Mutating a minibinder against the UPF0225 protein THMIRHAS_13470

The target was the UPF0225 protein THMIRHAS_13470 from Piscirickettsiaceae.

Target sequence: MNEINLCPCNSGKLYVDCCQPLHLNAQNALTAEQLMRSRYCAFVLHDADYLLRTWHPRTRPQTIEFEKNIVWTGLNINGRKQGRKKDQQGWVTFVAHYRVVDLEEPPQTGHLHETSFFSRDSAGHWYYEDGQIK

Starting minibinder: MSEYERRRRRVRRLVQKLRTILHKALLRPLPSSDRKELRRIKRAIRHSDDFDEIERLAKEFVEFVKYVAPNLREFVENYLAQ

Backbone model:
Amino acid sequence: MNEINLCPCNSGKLYVDCCQPLHLNAQNALTAEQLMRSRYCAFVLHDADYLLRTWHPRTRPQTIEFEKNIVWTGLNINGRKQGRKKDQQGWVTFVAHYRVVDLEEPPQTGHLHETSFFSRDSAGHWYYEDGQIK
Amino acid sequence: MSEYERRRRRVRRLVQKLRTILHKALLRPLPSSDRKELRRIKRAIRHSDDFDEIERLAKEFVEFVKYVAPNLREFVENYLAQ
Repeated sequence: MNEINLCPCNSGKLYVDCCQPLHLNAQNALTAEQLMRSRYCAFVLHDADYLLRTWHPRTRPQTIEFEKNIVWTGLNINGRKQGRKKDQQGWVTFVAHYRVVDLEEPPQTGHLHETSFFSRDSAGHWYYEDGQIK
Repeated sequence: MSEYERRRRRVRRLVQKLRTILHKALLRPLPSSDRKELRRIKRAIRHSDDFDEIERLAKEFVEFVKYVAPNLREFVENYLAQ
């Protein structure tokens, strides 16, 4: 983490007060945005188990491997459609920033601009289902 | 500028675009075999000095990206058209 343990999702909260309770399975995400932020942090931390158990079964990959040469450097939420505590589905639009640190190529920065779709199961758990990359 | 120099510049721009496409594809949780194949094709492009071979490999790379990461299809098509 950073030196004061701020959550990587850029919420302004400490990790212990933001995404860590979700990663430890001590809480469930209440909104699509909260799930999206926690999944971003799971990519930062290479937490494959969290990503898999929050991935909708219909679209879930069998395994996850992380790219070692890509480092996530920031997250900005740009929009939401539904995804509130009482909704059954939601969309979150965000920009996630990254840096490429491959020794065989010059250093490079980039961003991922995506609208992610989330839905709830019958028990009310939020899942990531799919994303449209812009 | 010669036809050779125009083609060389076009190929160089294509290769630079493929770097960006590769990185965006690698942001997705892809199986190890798909990651290895993407990197294999990109390395073959890097080590080639034959413009015909580079362009053929670039097409193969792009089609493979669209196959393994279909949510990138629209981005890739728009980006290559720029």

Every structure and outcome described here was computed, and none was measured.

The first round made Arg19Met in helix 1 of the binder. Arg19 formed a salt bridge with the target's Glu105 and hydrogen bonds to its Gln108 and Pro106 backbone. The predicted effect was neutral, so the starting design remained the reference, the best design so far. Met19 found no lasting partner, which suggests that the arginine's exposed polar contacts contributed little overall.

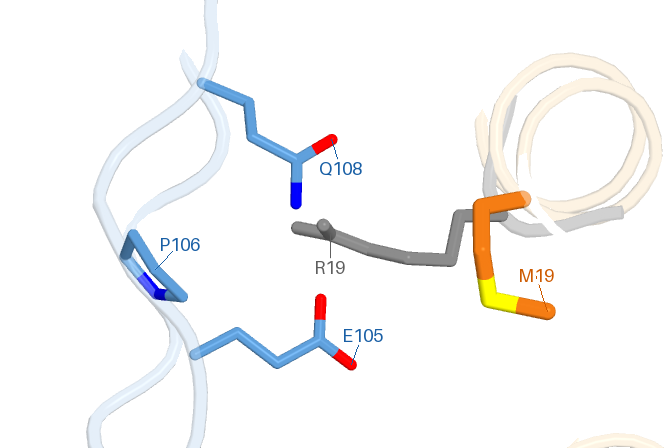
Arg19Met near Glu105, Pro106 and Gln108, with the old side chain in gray, the new one in orange and target residues in blue. Only one of the repeated predictions is pictured each time, with dashes for its possible hydrogen bonds; a bond that most other predictions lack is treated as absent in the text.

Round 2 tried Arg39Gln in helix 2, where the arginine paired with the target's Glu67. The prediction hardly moved, and the reference stood. Gln39 lost that contact, while binder Arg35 gained a salt bridge with the target's Glu65, perhaps making up the difference.

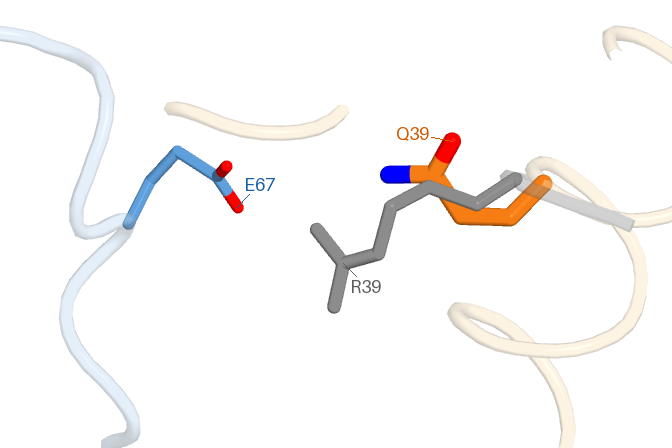
Arg39Gln beside the target's Glu67.

Round 3 combined His23Ser/Lys24Arg/Arg46Lys. In helix 1, His23 lay against the target's Tyr98, Val100 and Gln108, and Lys24 hydrogen-bonded to the backbone of its His111. Arg46, in helix 2, touched the target's Glu104 and bonded to its backbone. The predicted effect was strongly negative, and the set was discarded. The binder could not be placed reliably. A small serine may have left a largely hydrophobic patch uncovered, but the mutations could not be judged separately.

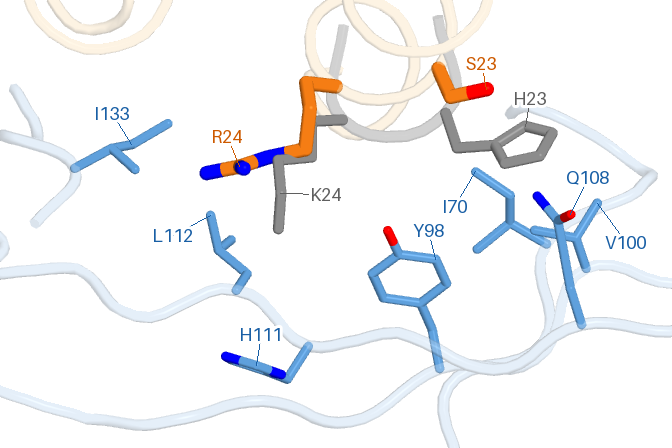
His23Ser and Lys24Arg near the target's Tyr98, Val100, Gln108 and His111.

Round 4 made Lys24Val alone, replacing the lysine that bonded to the target's His111 backbone. This had a positive predicted effect, and the variant became the reference. Val24 only grazed the target's Tyr98, Leu112 and Ile133. Binder His23 now reached the target's Ile70, although Leu27, Arg28 and Pro29 of the binder each gave up some packing. These mixed shifts offered no clear explanation, but a compact nonpolar residue may suit such hydrophobic surroundings better than a long, charged one.

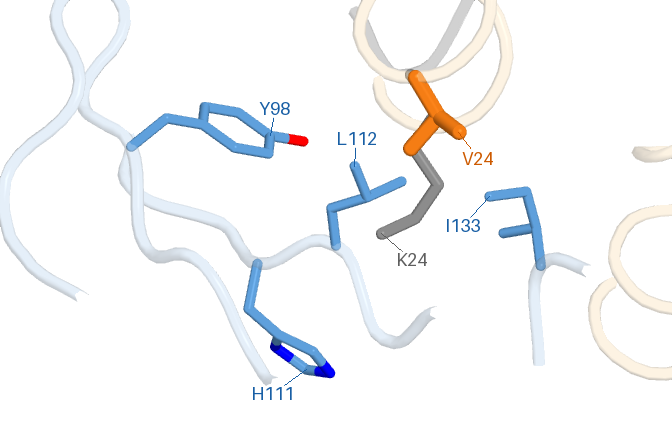
Lys24Val among the target's Tyr98, His111, Leu112 and Ile133.

Round 5 brought His23Ile/Arg35Lys/Gln82Lys. His23 rested on the target's Ile70, Tyr98 and Val100, Arg35 in helix 2 formed salt bridges with its Glu65 and Glu67, and the terminal Gln82 had no regular partner. The predicted effect was positive, and all three mutations entered the reference. Ile23 lay against Tyr98 and Val100, Lys35 kept the Glu67 bridge and bonded to the Glu65 backbone, and Lys82 stayed free. Isoleucine plausibly matched the hydrophobic strand surface better than histidine, though no mutation could be credited individually.

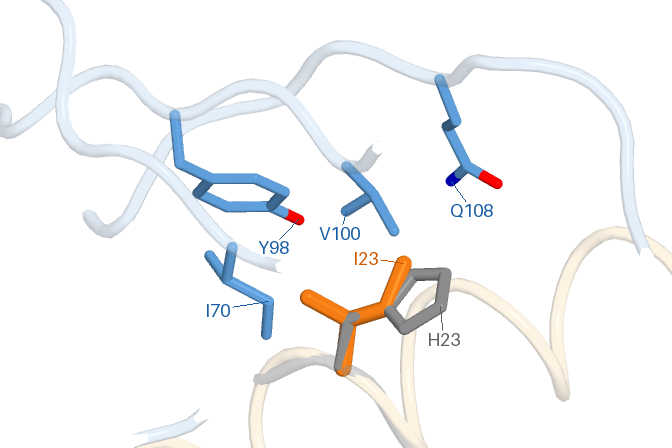
His23Ile against the target's Ile70, Tyr98, Val100 and Gln108.

In round 6, Lys42Arg altered a helix 2 residue that had no persistent contact with the target. The effect on predicted binding was positive, and the mutation was carried forward. Arg42 formed a salt bridge with the target's Glu105, and binder Leu27 regained contact with its Leu112. The charge was unchanged, so arginine's longer reach and broad guanidinium group probably helped it engage the acidic loop.

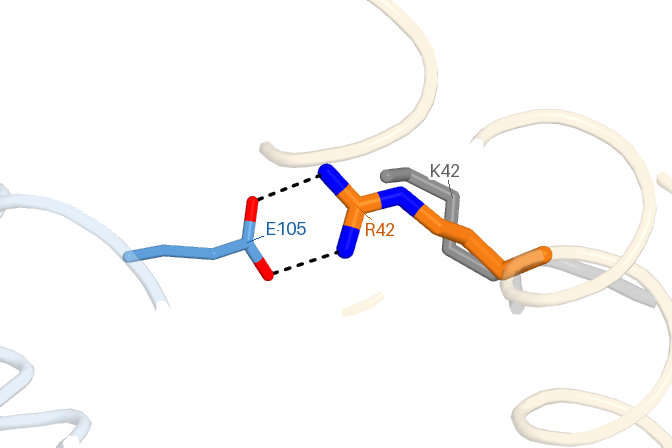
Lys42Arg beside the target's Glu105.

Round 7 tested Leu72Ala in helix 4, where the leucine leaned on the target's Ile133. Its predicted effect was negligible, and the reference kept leucine. Ala72 still touched Ile133, while binder Asn71 gained contact with the target's Gly131 and a backbone-to-backbone hydrogen bond with Ile133. The smaller residue may have let the chains approach, offsetting the lost bulk.

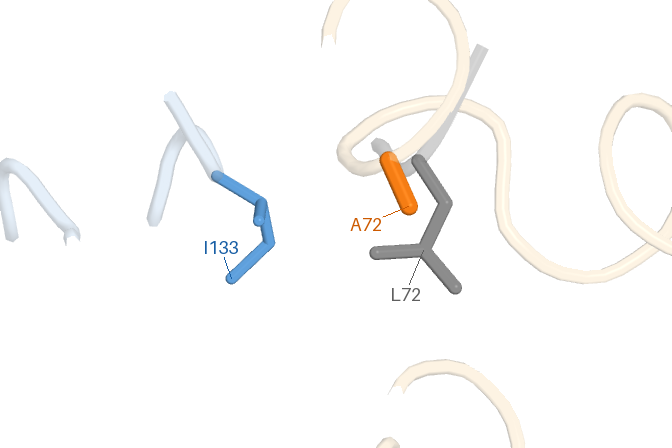
Leu72Ala next to the target's Ile133.

Round 8 introduced Thr20Asp in helix 1, where threonine hydrogen-bonded to the target's Gln108. The mutation was dropped because its predicted effect was negative. Asp20 kept the hydrogen bond, so the contacts did not explain the loss. A negative charge may be costly near the target's Tyr98 and on a face already rich in glutamates.

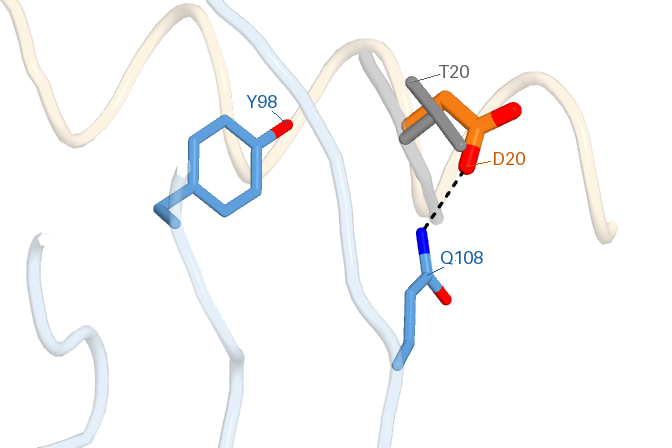
Thr20Asp near the target's Tyr98 and Gln108.

Round 9 made Pro29Ala in the loop after helix 1, where proline nestled against the target's Trp55 and Pro61. The predicted effect was negative, and proline stayed. Ala29 touched the same residues, leaving no obvious cause. Proline's ring may cover the tryptophan more fully or hold the loop in a suitable shape.

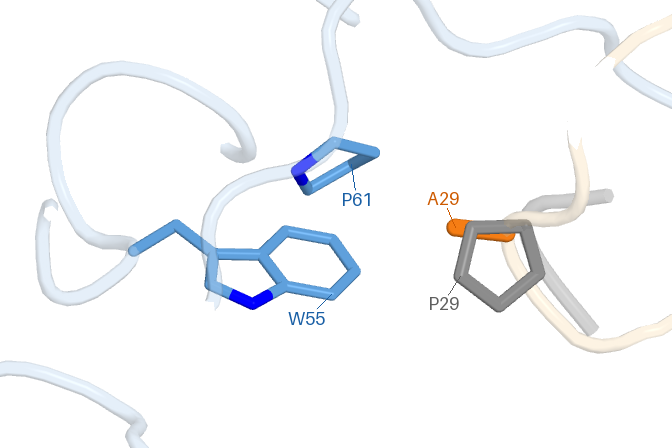
Pro29Ala against the target's Trp55 and Pro61.

Round 10 reversed a charge with Lys59Glu, at a helix 3 position with no regular target contact. The predicted effect was neutral, and the reference was unchanged. Glu59 also made no contact and was presumably too distant to matter.

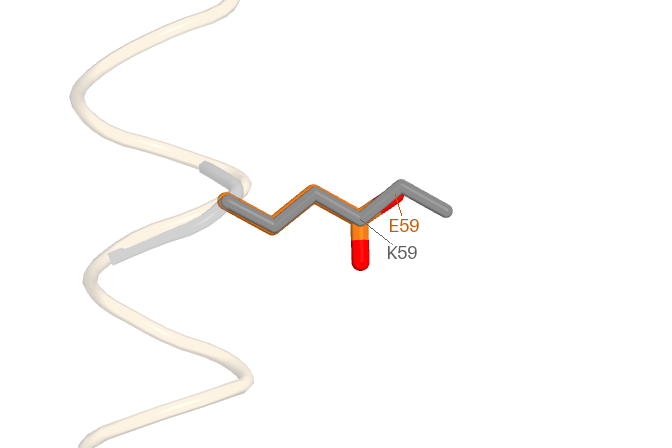
Lys59Glu, with no target residue close enough to be drawn.

Round 11 combined Leu22Phe/Leu72Ala/Phe75Met. Leu22 in helix 1 did not engage the target, while in helix 4 Leu72 touched its Ile133 and Phe75 its Ile133 and Lys134. Together they made no appreciable predicted difference and were not kept. Phe22 remained out of contact, Ala72 and Met75 retained their partners, and binder Asn71 made the same new contacts as in round 7. The target's C-terminal end seemed to accept nonpolar residues of various sizes.

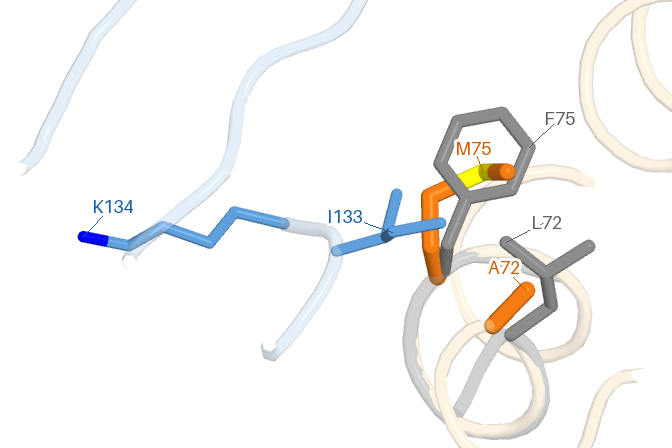
Phe75Met and Leu72Ala beside the target's Ile133 and Lys134.

Round 12 tried Ser32Pro/Leu72Ala/Phe75Met. Ser32, early in helix 2, brushed the target's Glu65, while Leu72 and Phe75 lay against its Ile133, with Phe75 also reaching Lys134. The set had a strongly negative predicted effect and was rejected. No dependable binding arrangement emerged. Since the other two mutations had been tolerated in round 11, suspicion fell on Pro32, which may have distorted the start of the helix, but it was not tested alone.

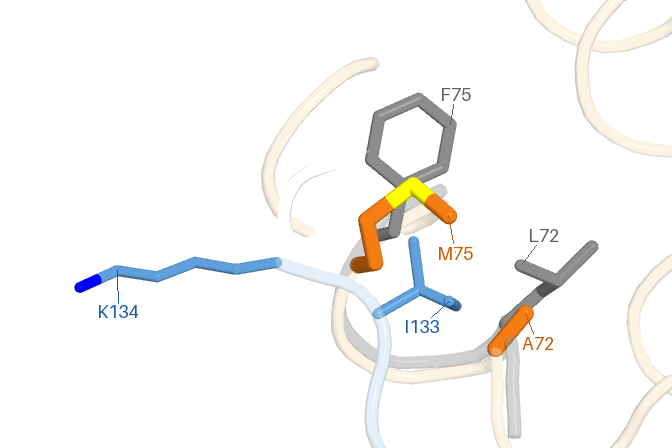
Phe75Met and Leu72Ala near the target's Ile133 and Lys134, with the variant laid onto the reference's pose.

Round 13 made Lys66Leu in helix 3, at a lysine with no lasting target partner. The predicted effect was neutral, leaving the reference in place. Leu66 found no partner either, so its nonpolar surface apparently had nothing to offer the interface.

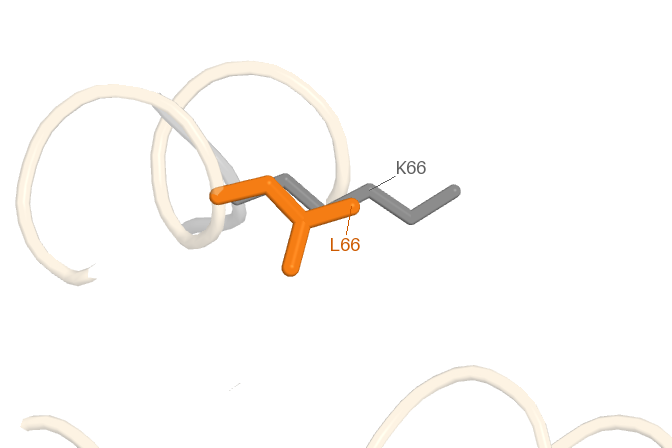
Lys66Leu, with no target residue near enough to appear.

Round 14 tested Leu26Lys in helix 1, where leucine lay along the target's Glu67. The predicted effect was negative, so leucine was retained. Lys26 formed a salt bridge with Glu67, but binder Arg39 lost its own, and binder Leu27 slipped away from the target's Leu112. The lysine seems to have taken over an existing charge partner while disturbing the neighboring hydrophobic packing.

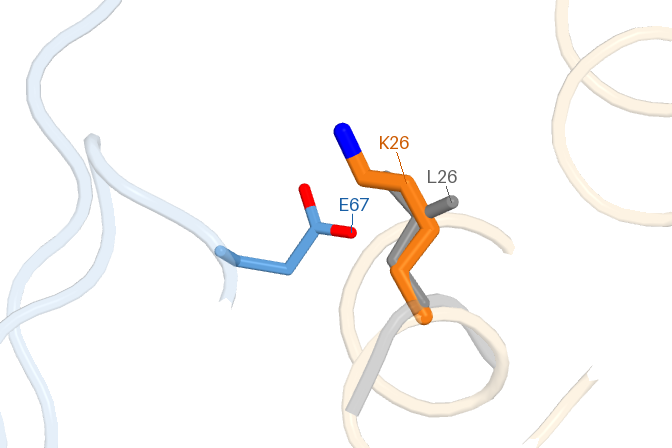
Leu26Lys beside the target's Glu67.

Round 15 joined Thr20Ala/Leu26Gln/Leu72Phe. Thr20 bonded to the target's Gln108, Leu26 touched its Glu67, and Leu72 touched its Ile133. A large negative effect was predicted, and none of the three was kept. Ala20 lost the hydrogen bond, while Gln26 and Phe72 retained their partners. Binder Leu27 parted from the target's Leu112, and binder Pro29 from its Pro61. A polar residue at position 26 may again have loosened the packing, though any of the mutations could have contributed.

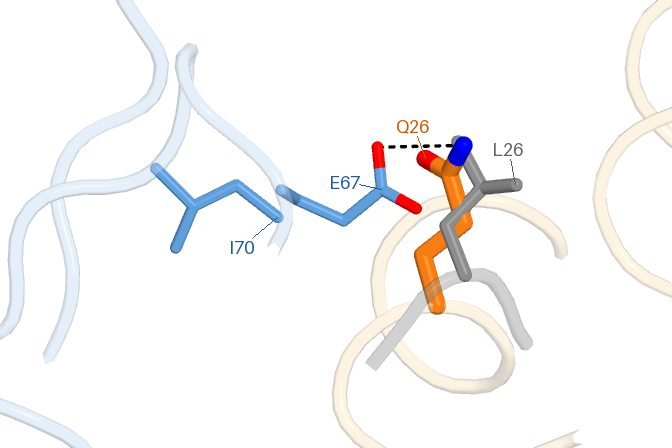
Leu26Gln near the target's Glu67 and Ile70.

Round 16 made Leu27Tyr at the end of helix 1, where leucine sat in a hydrophobic pocket formed by the target's Ile70, Trp72, Tyr98 and Leu112. This mutation, with a negative predicted effect, was set aside. Tyr27 touched the target's Phe43 and Trp72 but lost the rest of the pocket, and binder Asn71 lost its bond to the target's Gly131 backbone. The rigid, hydroxyl-tipped ring probably fitted the space poorly.

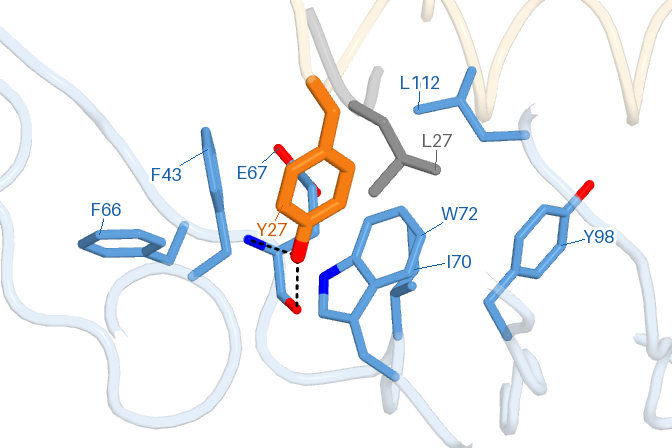
Leu27Tyr among the target's Phe43, Ile70, Trp72, Tyr98 and Leu112.

Round 17 examined Phe75Met alone, at the helix 4 residue covering the target's Ile133 and Lys134. The predicted effect was neutral, and the reference kept phenylalanine. Met75 held the same contacts, suggesting that an aromatic ring was not required.

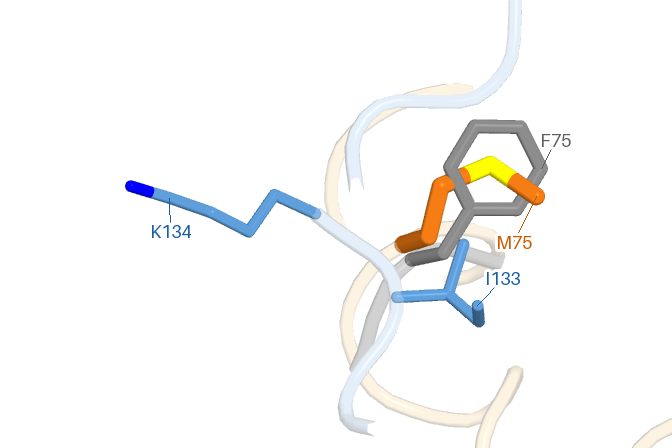
Phe75Met against the target's Ile133 and Lys134.

Round 18 tried Leu27Met, replacing the leucine enclosed by the target's Ile70, Trp72, Tyr98 and Leu112. Little changed in the prediction, and the reference stood. Met27 kept its pocket contacts apart from Leu112, and binder Ser32 gained a hydrogen bond to the target's Glu65. Flexible and close to leucine in size, methionine could probably adapt where tyrosine could not.

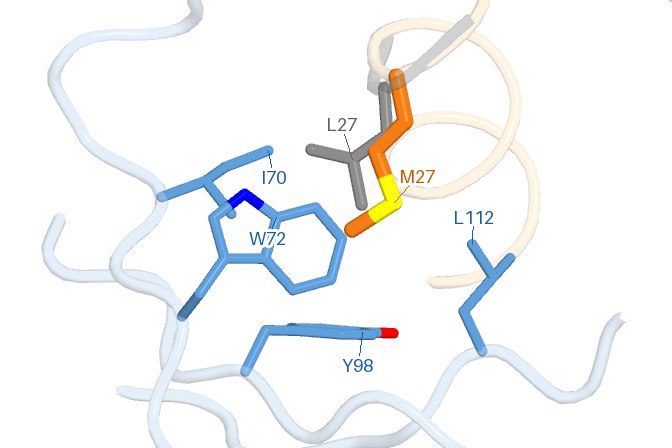
Leu27Met among the target's Ile70, Trp72, Tyr98 and Leu112.

The best design overall was the reference established in round 6, carrying His23Ile/Lys24Val/Arg35Lys/Lys42Arg/Gln82Lys. Its predicted binding was far better than that of the starting design, and its interface was modelled with confidence.

Final minibinder: MSEYERRRRRVRRLVQKLRTILIVALLRPLPSSDKKELRRIRRAIRHSDDFDEIERLAKEFVEFVKYVAPNLREFVENYLAK

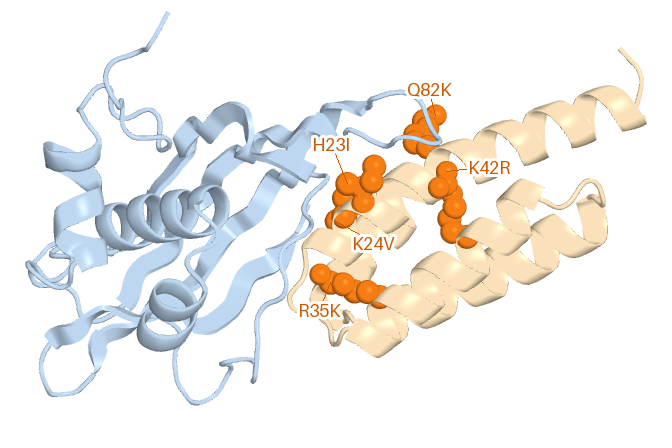
The whole final complex, with the target in pale blue, the binder in pale orange and the side chains that differ from the start as orange spheres.

Against this target, the predictions favored a hydrophobic center on the binder's helix 1. Position 27 suited leucine or methionine in the pocket of the target's Ile70, Trp72, Tyr98 and Leu112. Beside it, the best design had Ile23 over the target's Tyr98 and Val100, and Val24 against its Leu112. Binder Leu26, Pro29 and Thr20 were worth keeping, facing the target's Glu67, Trp55 and Gln108 respectively.

Around that center, basic binder residues met the target's acidic loops: Lys35 and Arg39 at Glu67, and Arg19, Arg42 and Arg46 around Glu104 and Glu105. Arginine at 42 gave a predicted gain, whereas those at 19 and 39 were individually replaceable. Binder positions 72 and 75 accepted smaller nonpolar residues against the target's Ile133, and the helix 3 mutations made no difference.

The predictions disfavored aspartate at binder position 20, lysine at 26, tyrosine at 27 and alanine at 29. Serine at 23, glutamine at 26 and proline at 32 also warranted caution, though each was seen only alongside other mutations.